Biochemist: This site on an archaeal Nitrososphaerales queuine tRNA-ribosyltransferase is crowded with arginines and lysines, whose charged tips sit on long, greasy stems. How does a nanobody satisfy both?

The target is MLDYVFGAGVSQALEGREVSIECSKKTGRIKHIYVDGKILATLRPDGGLALTLHGARALLNSKAFRENCVIVSEEAEEAARAGKSIFAKHVIKAGRRIRPGSEVAVLNKRGELLAVGKAVLSAKMMKVFECGVAVKVRTGNA

The starting nanobody is DVQLQESGGGLVQAGGSLRLSCAASGSSLDNYIVGWWRQAPGKEREFVARIFDGDDTYLADSVKGRFTISIDSAENTLALQMNRLKPEDTAVYYCFARGYYDYWGQGTQVTVSS

Structural biologist: All structures and outcomes here are computed, not measured. Numbering runs sequentially along each chain, without an antibody scheme. Each mutant is built on the best design so far, the incumbent.

Biochemist: In CDR2, binder D56 forms a salt bridge with target K93. Is predicted binding better after D to P at position 56, or not?

Structural biologist: Not. It's far worse, with no reliable pose. Proline removes the charge and constrains the backbone; either could be responsible.

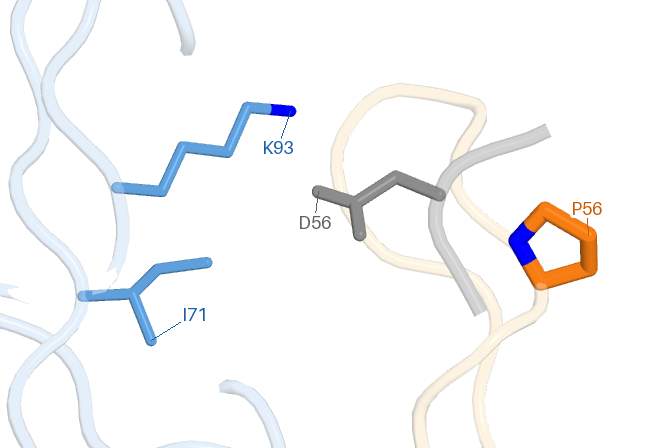
D to P at position 56, overlaid on the incumbent's pose near I71 and K93, with old side chains gray, new ones orange and target residues blue. Each close-up shows one of several predicted models, with close polar atoms joined by dashes; the text counts only contacts that most of the models share.

Biochemist: Binder D53 pairs with target R66 but lies near E67, and binder Y58 rests against target K109. Do D to E at position 53 and Y to D at position 58 reduce predicted affinity?

Structural biologist: Yes, sharply, and the pose is uncertain. Added acid may not replace a ring against lysine's stem, though neither mutation is isolated.

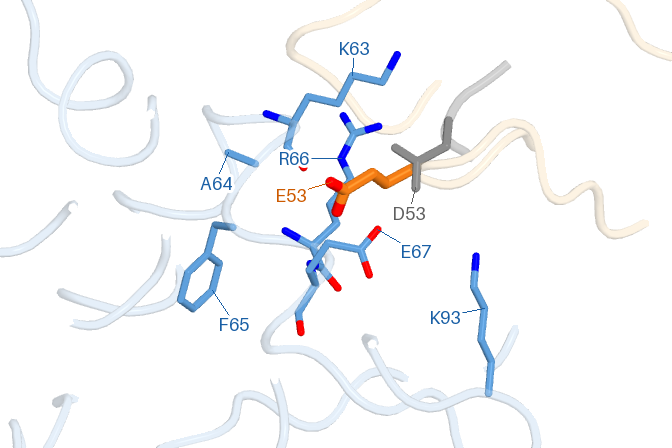
D to E at position 53, overlaid near target K63, R66 and E67.

Biochemist: Take D to E at position 30, F to E at position 52 and D to Y at position 56. D30 hydrogen-bonds through backbone to target R66, F52 lies against target R66, I71 and L107, and D56 holds K93. Summarise the predicted consequence.

Structural biologist: Greatly reduced binding, without a dependable pose. Charge in a greasy patch and a lost salt bridge are both suspects.

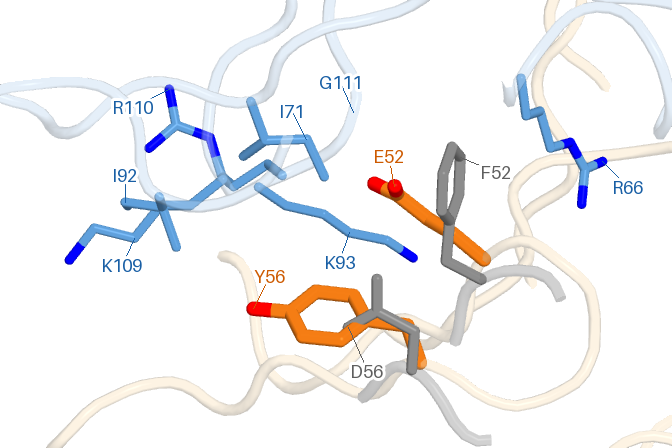
F to E at position 52 and D to Y at position 56, overlaid near target R66, I71 and K93.

Biochemist: Classify Y to W at position 58, the K109 contact, with G to V at position 99, whose CDR3 backbone bonds to target R57.

Structural biologist: Strongly affinity-reducing in the prediction, with no settled placement. Both add bulk, possibly more than fits.

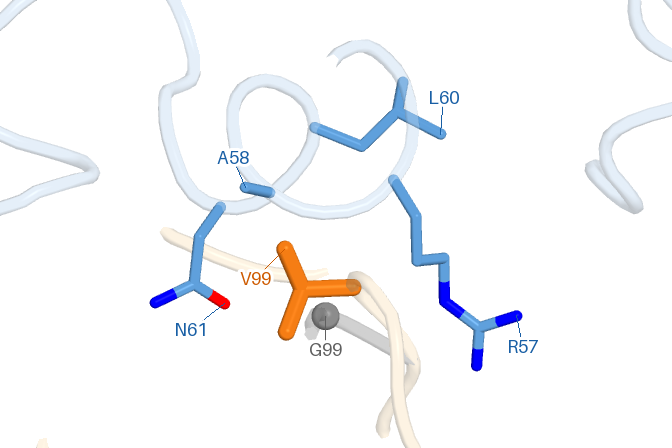
G to V at position 99, overlaid near target R57, L60 and N61.

Biochemist: In CDR1, Y32 makes a backbone hydrogen bond to target R66. How does Y to R at position 32 stack up against the incumbent?

Structural biologist: Roughly level computationally, so the start stays. R32 bonds to target N61 and binder D53 gains target K63, while binder F52 loses I71 and L107. The changes may cancel.

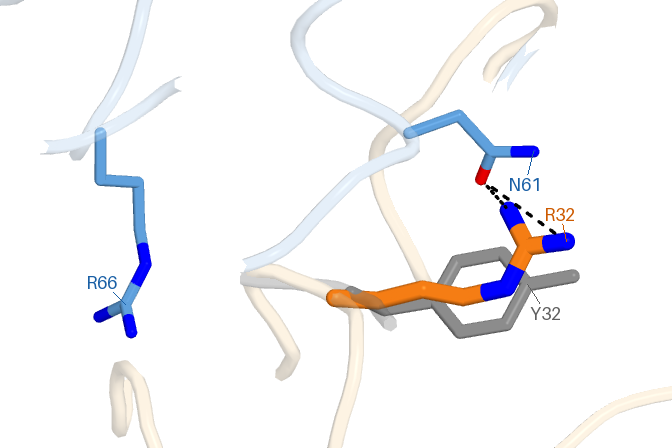
Y to R at position 32, beside target N61 and R66.

Biochemist: Consider Y to D at position 32, Y to H at position 100 and D to N at position 102. Y32 bonds to R66, Y100 nestles among target R17, H54, R57 and A58, and D102 pairs with R57. Is the interaction likely reinforced?

Structural biologist: No, likely undermined, and no convincing pose emerges. Losing nonpolar surface or the R57 salt bridge could explain it.

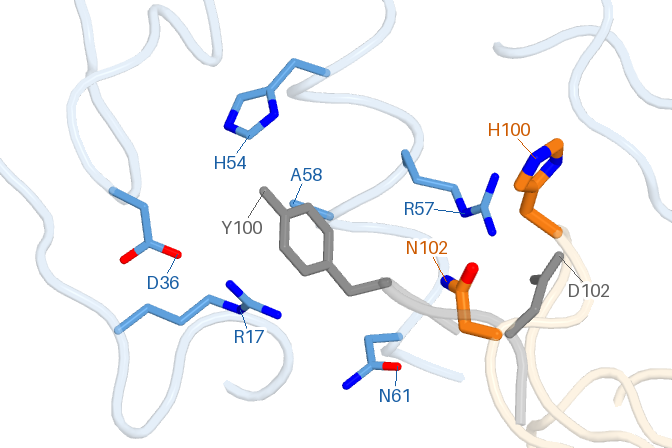
Y to H at position 100 and D to N at position 102, overlaid near target H54, R57 and A58.

Biochemist: Is predicted binding better after F to I at position 52 alone, replacing the ring against R66, I71 and L107?

Structural biologist: Better, yes, making this the incumbent. I52 only grazes R66 and I71, binder I33 settles against R66, and Y32 loses its backbone bond. Those contacts don't clearly explain the gain.

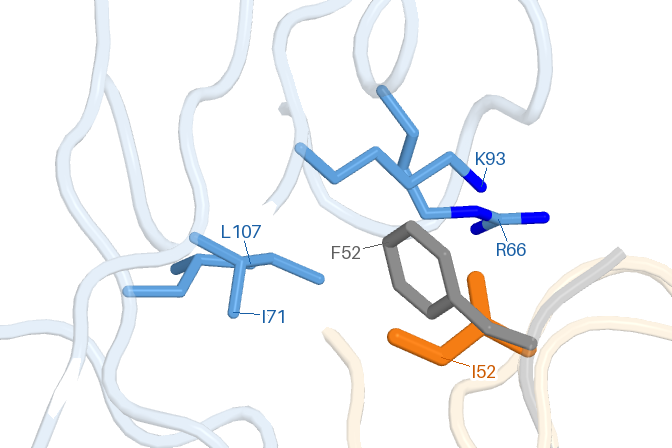
F to I at position 52, beside target R66, I71 and L107.

Biochemist: Binder R98 touches target E112 but sits near positive R57; binder Y101 skims target R17, D36 and R57. Do R to E at position 98 and Y to F at position 101 reduce predicted affinity?

Structural biologist: Yes, greatly, leaving the pose unresolved. An acid at 98 might suit R57 yet repel E112.

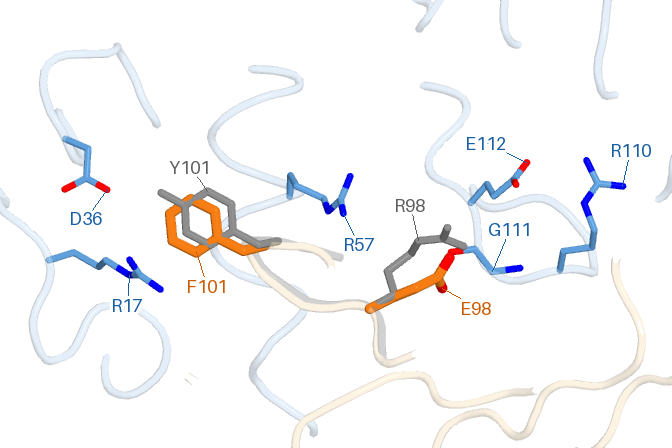
R to E at position 98 and Y to F at position 101, overlaid near target R17, R57 and E112.

Biochemist: Summarise Y to M at position 32, I to F at position 52 and Y to I at position 100. Y32 and I52 touch lightly around R66; Y100 hydrogen-bonds to target D36, H54 and N61.

Structural biologist: Reduced predicted binding. M32 and F52 engage R66, and I100 touches H54 and A58 and bonds backbone to backbone with R57. But tyrosine's bonds go, as do backbone bonds from binder D30 and G99, perhaps outweighing those gains.

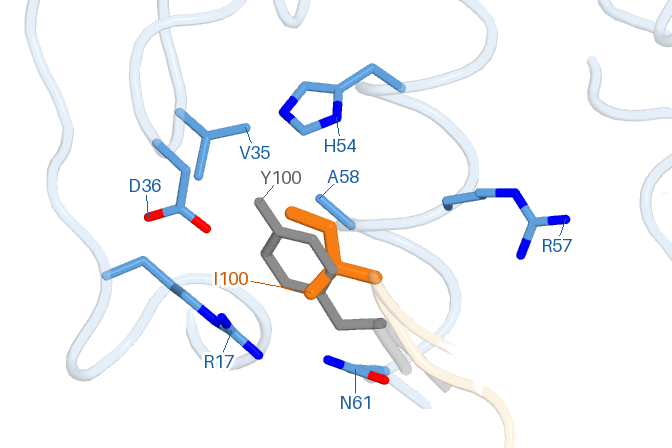
Y to I at position 100, beside target D36, H54, R57 and A58.

Biochemist: Classify Y to F at position 32, I to A at position 33 and G to E at position 99. Y32 brushes N61 and R66, I33 leans on R66, and G99 bonds to R57.

Structural biologist: Predicted to be strongly affinity-reducing, with no trustworthy pose. Alanine loses packing surface, and position 99 may lack room for a side chain.

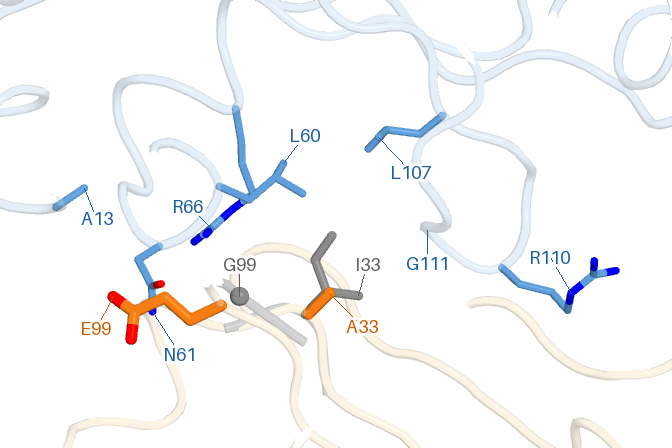
G to E at position 99 and I to A at position 33, overlaid near target L60, N61 and R66.

Biochemist: Binder R50 bonds to target K109's backbone and lies along R110, while R98 touches E112. How does R to Q at position 50 with R to E at position 98 compare with the incumbent?

Structural biologist: Far behind in the prediction, and not reliably placed. Glutamine may fall short of K109, and E98 again risks repelling E112.

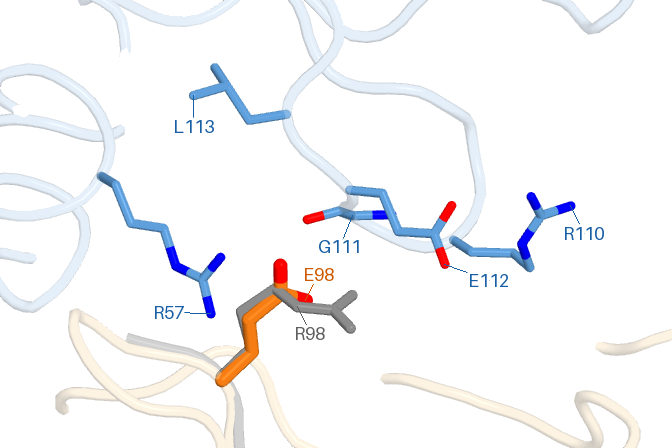
R to E at position 98, overlaid near target R57, R110 and E112.

Biochemist: I52 just reaches R66 and I71, and binder G54 has no steady contact. Are I to M at position 52 and G to D at position 54 likely to reinforce the interaction?

Structural biologist: Yes, likely reinforced; both carry forward. M52 lies against R66 and I71, and both its backbone and Y32's bond to R66. D54 finds no steady partner, though its charge may suit this basic surface.

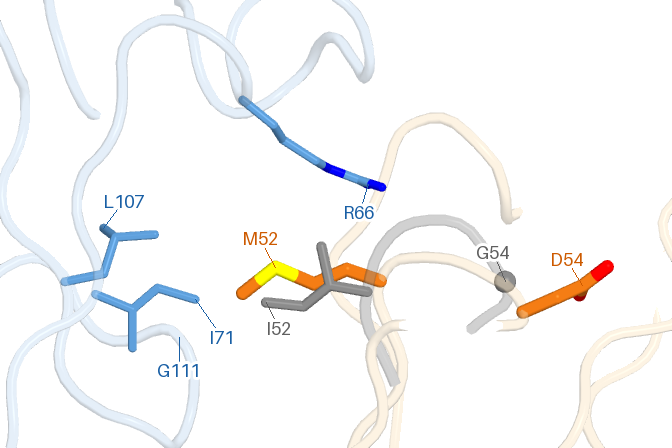
I to M at position 52 and G to D at position 54, with target R66, I71 and L107.

Biochemist: Now M52 covers R66 and I71, D53 pairs with K63 and R66, and Y100 bonds to H54 and N61. Is predicted binding better after M to F at position 52, D to T at position 53 and Y to L at position 100?

Structural biologist: Better, yes, and this becomes the incumbent. F52 adds target C69, and T53 rests on R66. L100 fits among R17, H54, R57 and A58, with backbone bonds to R57 and N61. Binder D30 and D54 pair with K63, and binder N31 bonds to N61. The gain may be shared.

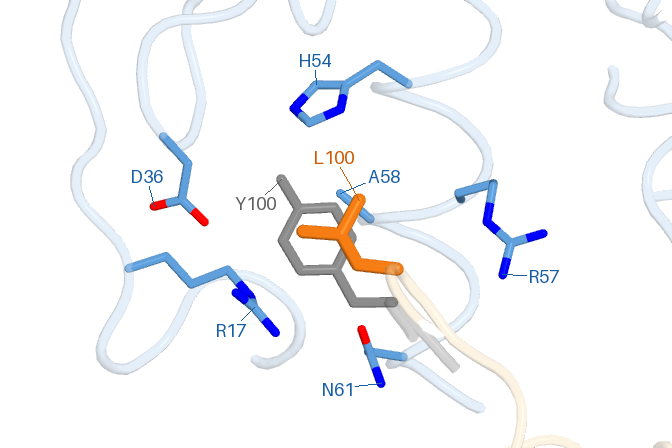
Y to L at position 100, beside target R17, H54, R57, A58 and N61.

Biochemist: Does F to M at position 52 alone, removing the ring from R66, C69 and I71, reduce predicted affinity?

Structural biologist: Yes, greatly. M52 keeps only I71, and the D30–K63 and N31–N61 links vanish. Methionine featured in an earlier gain, so this position's preference probably depends on its neighbours.

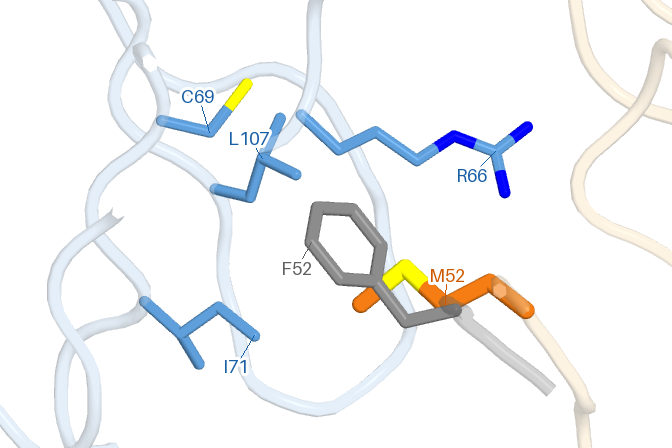
F to M at position 52, beside target R66, C69 and I71.

Biochemist: Summarise R to Y at position 98, next to E112 and R57, with L to I at position 100, from the H54 and A58 hollow.

Structural biologist: Essentially unaltered predicted binding, so the incumbent stays. Y98 touches target G111 and E112, and I100 adds target V35, but the K63 bridge from D30 and the N61 bonds go. Relieving repulsion from R57 may offset that.

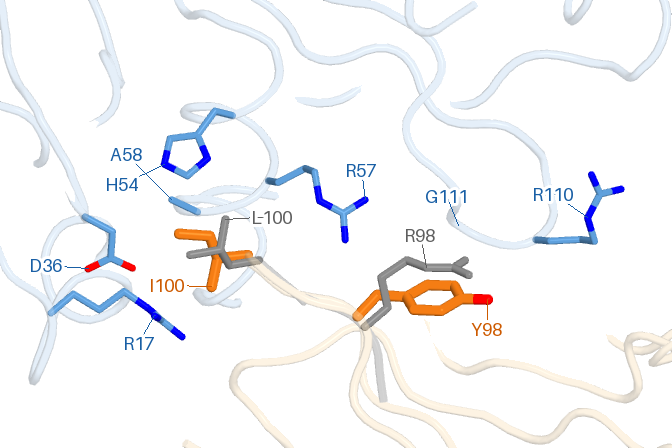
L to I at position 100 and R to Y at position 98, with target H54, R57, A58 and G111.

Biochemist: Classify D to E at position 30, F to W at position 52 and D to I at position 56. The old residues hold K63, the I71 patch and K93, respectively.

Structural biologist: Strongly affinity-reducing by prediction, with no credible pose. Tryptophan may be too large, and the K93 salt bridge again loses its acid.

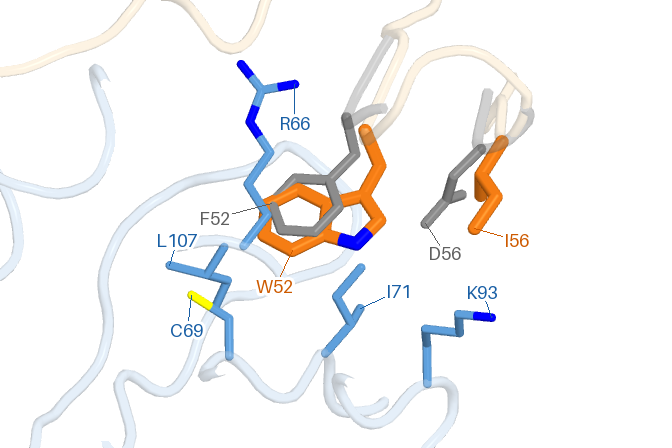
F to W at position 52 and D to I at position 56, near target R66, I71 and K93.

Biochemist: D54 pairs with K63, and Y58 lies on K109. How does D to E at position 54 with Y to S at position 58 fare against the incumbent?

Structural biologist: Far behind computationally, its placement doubtful. Serine cannot cover lysine's stem as tyrosine does, though the longer acid may contribute.

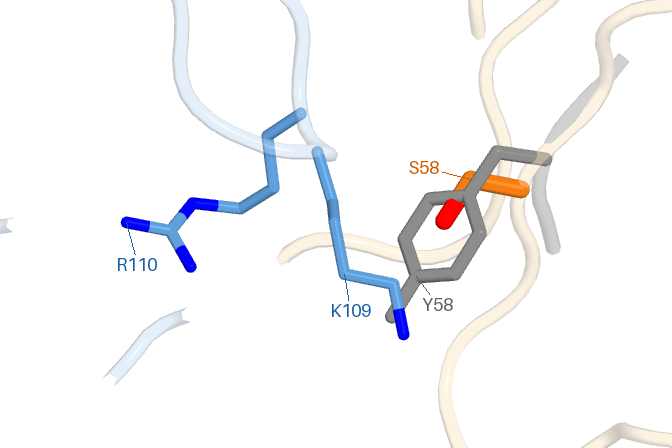
Y to S at position 58, near target K109 and R110.

Biochemist: Y32 and F52 both bond through backbone to R66, and F52 covers C69 and I71. Are Y to H at position 32 and F to D at position 52 likely to reinforce the interaction?

Structural biologist: No, likely badly undermined, with no firm pose. An acid probably suits that nonpolar patch poorly, even beside arginine.

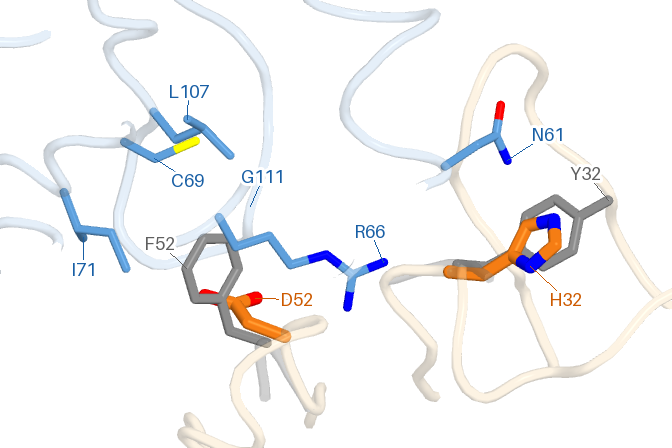
F to D at position 52 and Y to H at position 32, overlaid near target N61, R66 and I71.

Biochemist: Which design is best overall?

Structural biologist: The one with T53, D54 and L100, and F52 restored. Its predicted binding is far better than the start's, with moderate confidence in the interface.

Its sequence is DVQLQESGGGLVQAGGSLRLSCAASGSSLDNYIVGWWRQAPGKEREFVARIFTDDDTYLADSVKGRFTISIDSAENTLALQMNRLKPEDTAVYYCFARGLYDYWGQGTQVTVSS

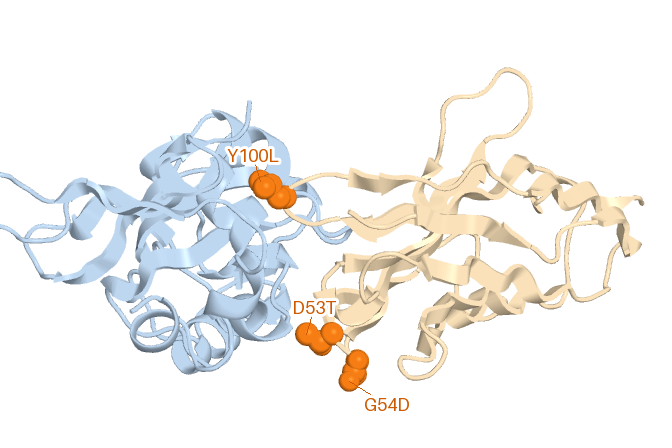
The final complex, target pale blue and binder pale orange, with side chains that differ from the start as orange spheres.

Biochemist: So what does this target want?

Structural biologist: The predictions favor a nonpolar residue at binder 52 against R66 and I71, phenylalanine in the final setting, and leucine at 100 against H54 and A58. Aspartates at 30 and 54 meet K63, with others at 56 for K93 and 102 for R57. Binder R50 and Y58 hold K109, framework W37 and F47 cover R110, and backbone at 31, 32 and 99 supplies hydrogen bonds.

They disfavor acids at 52 or 98, replacing D56 or Y58, and enlarging G99, although most of that evidence comes from combined mutations. Even on this basic surface, acids appear to help only in particular places.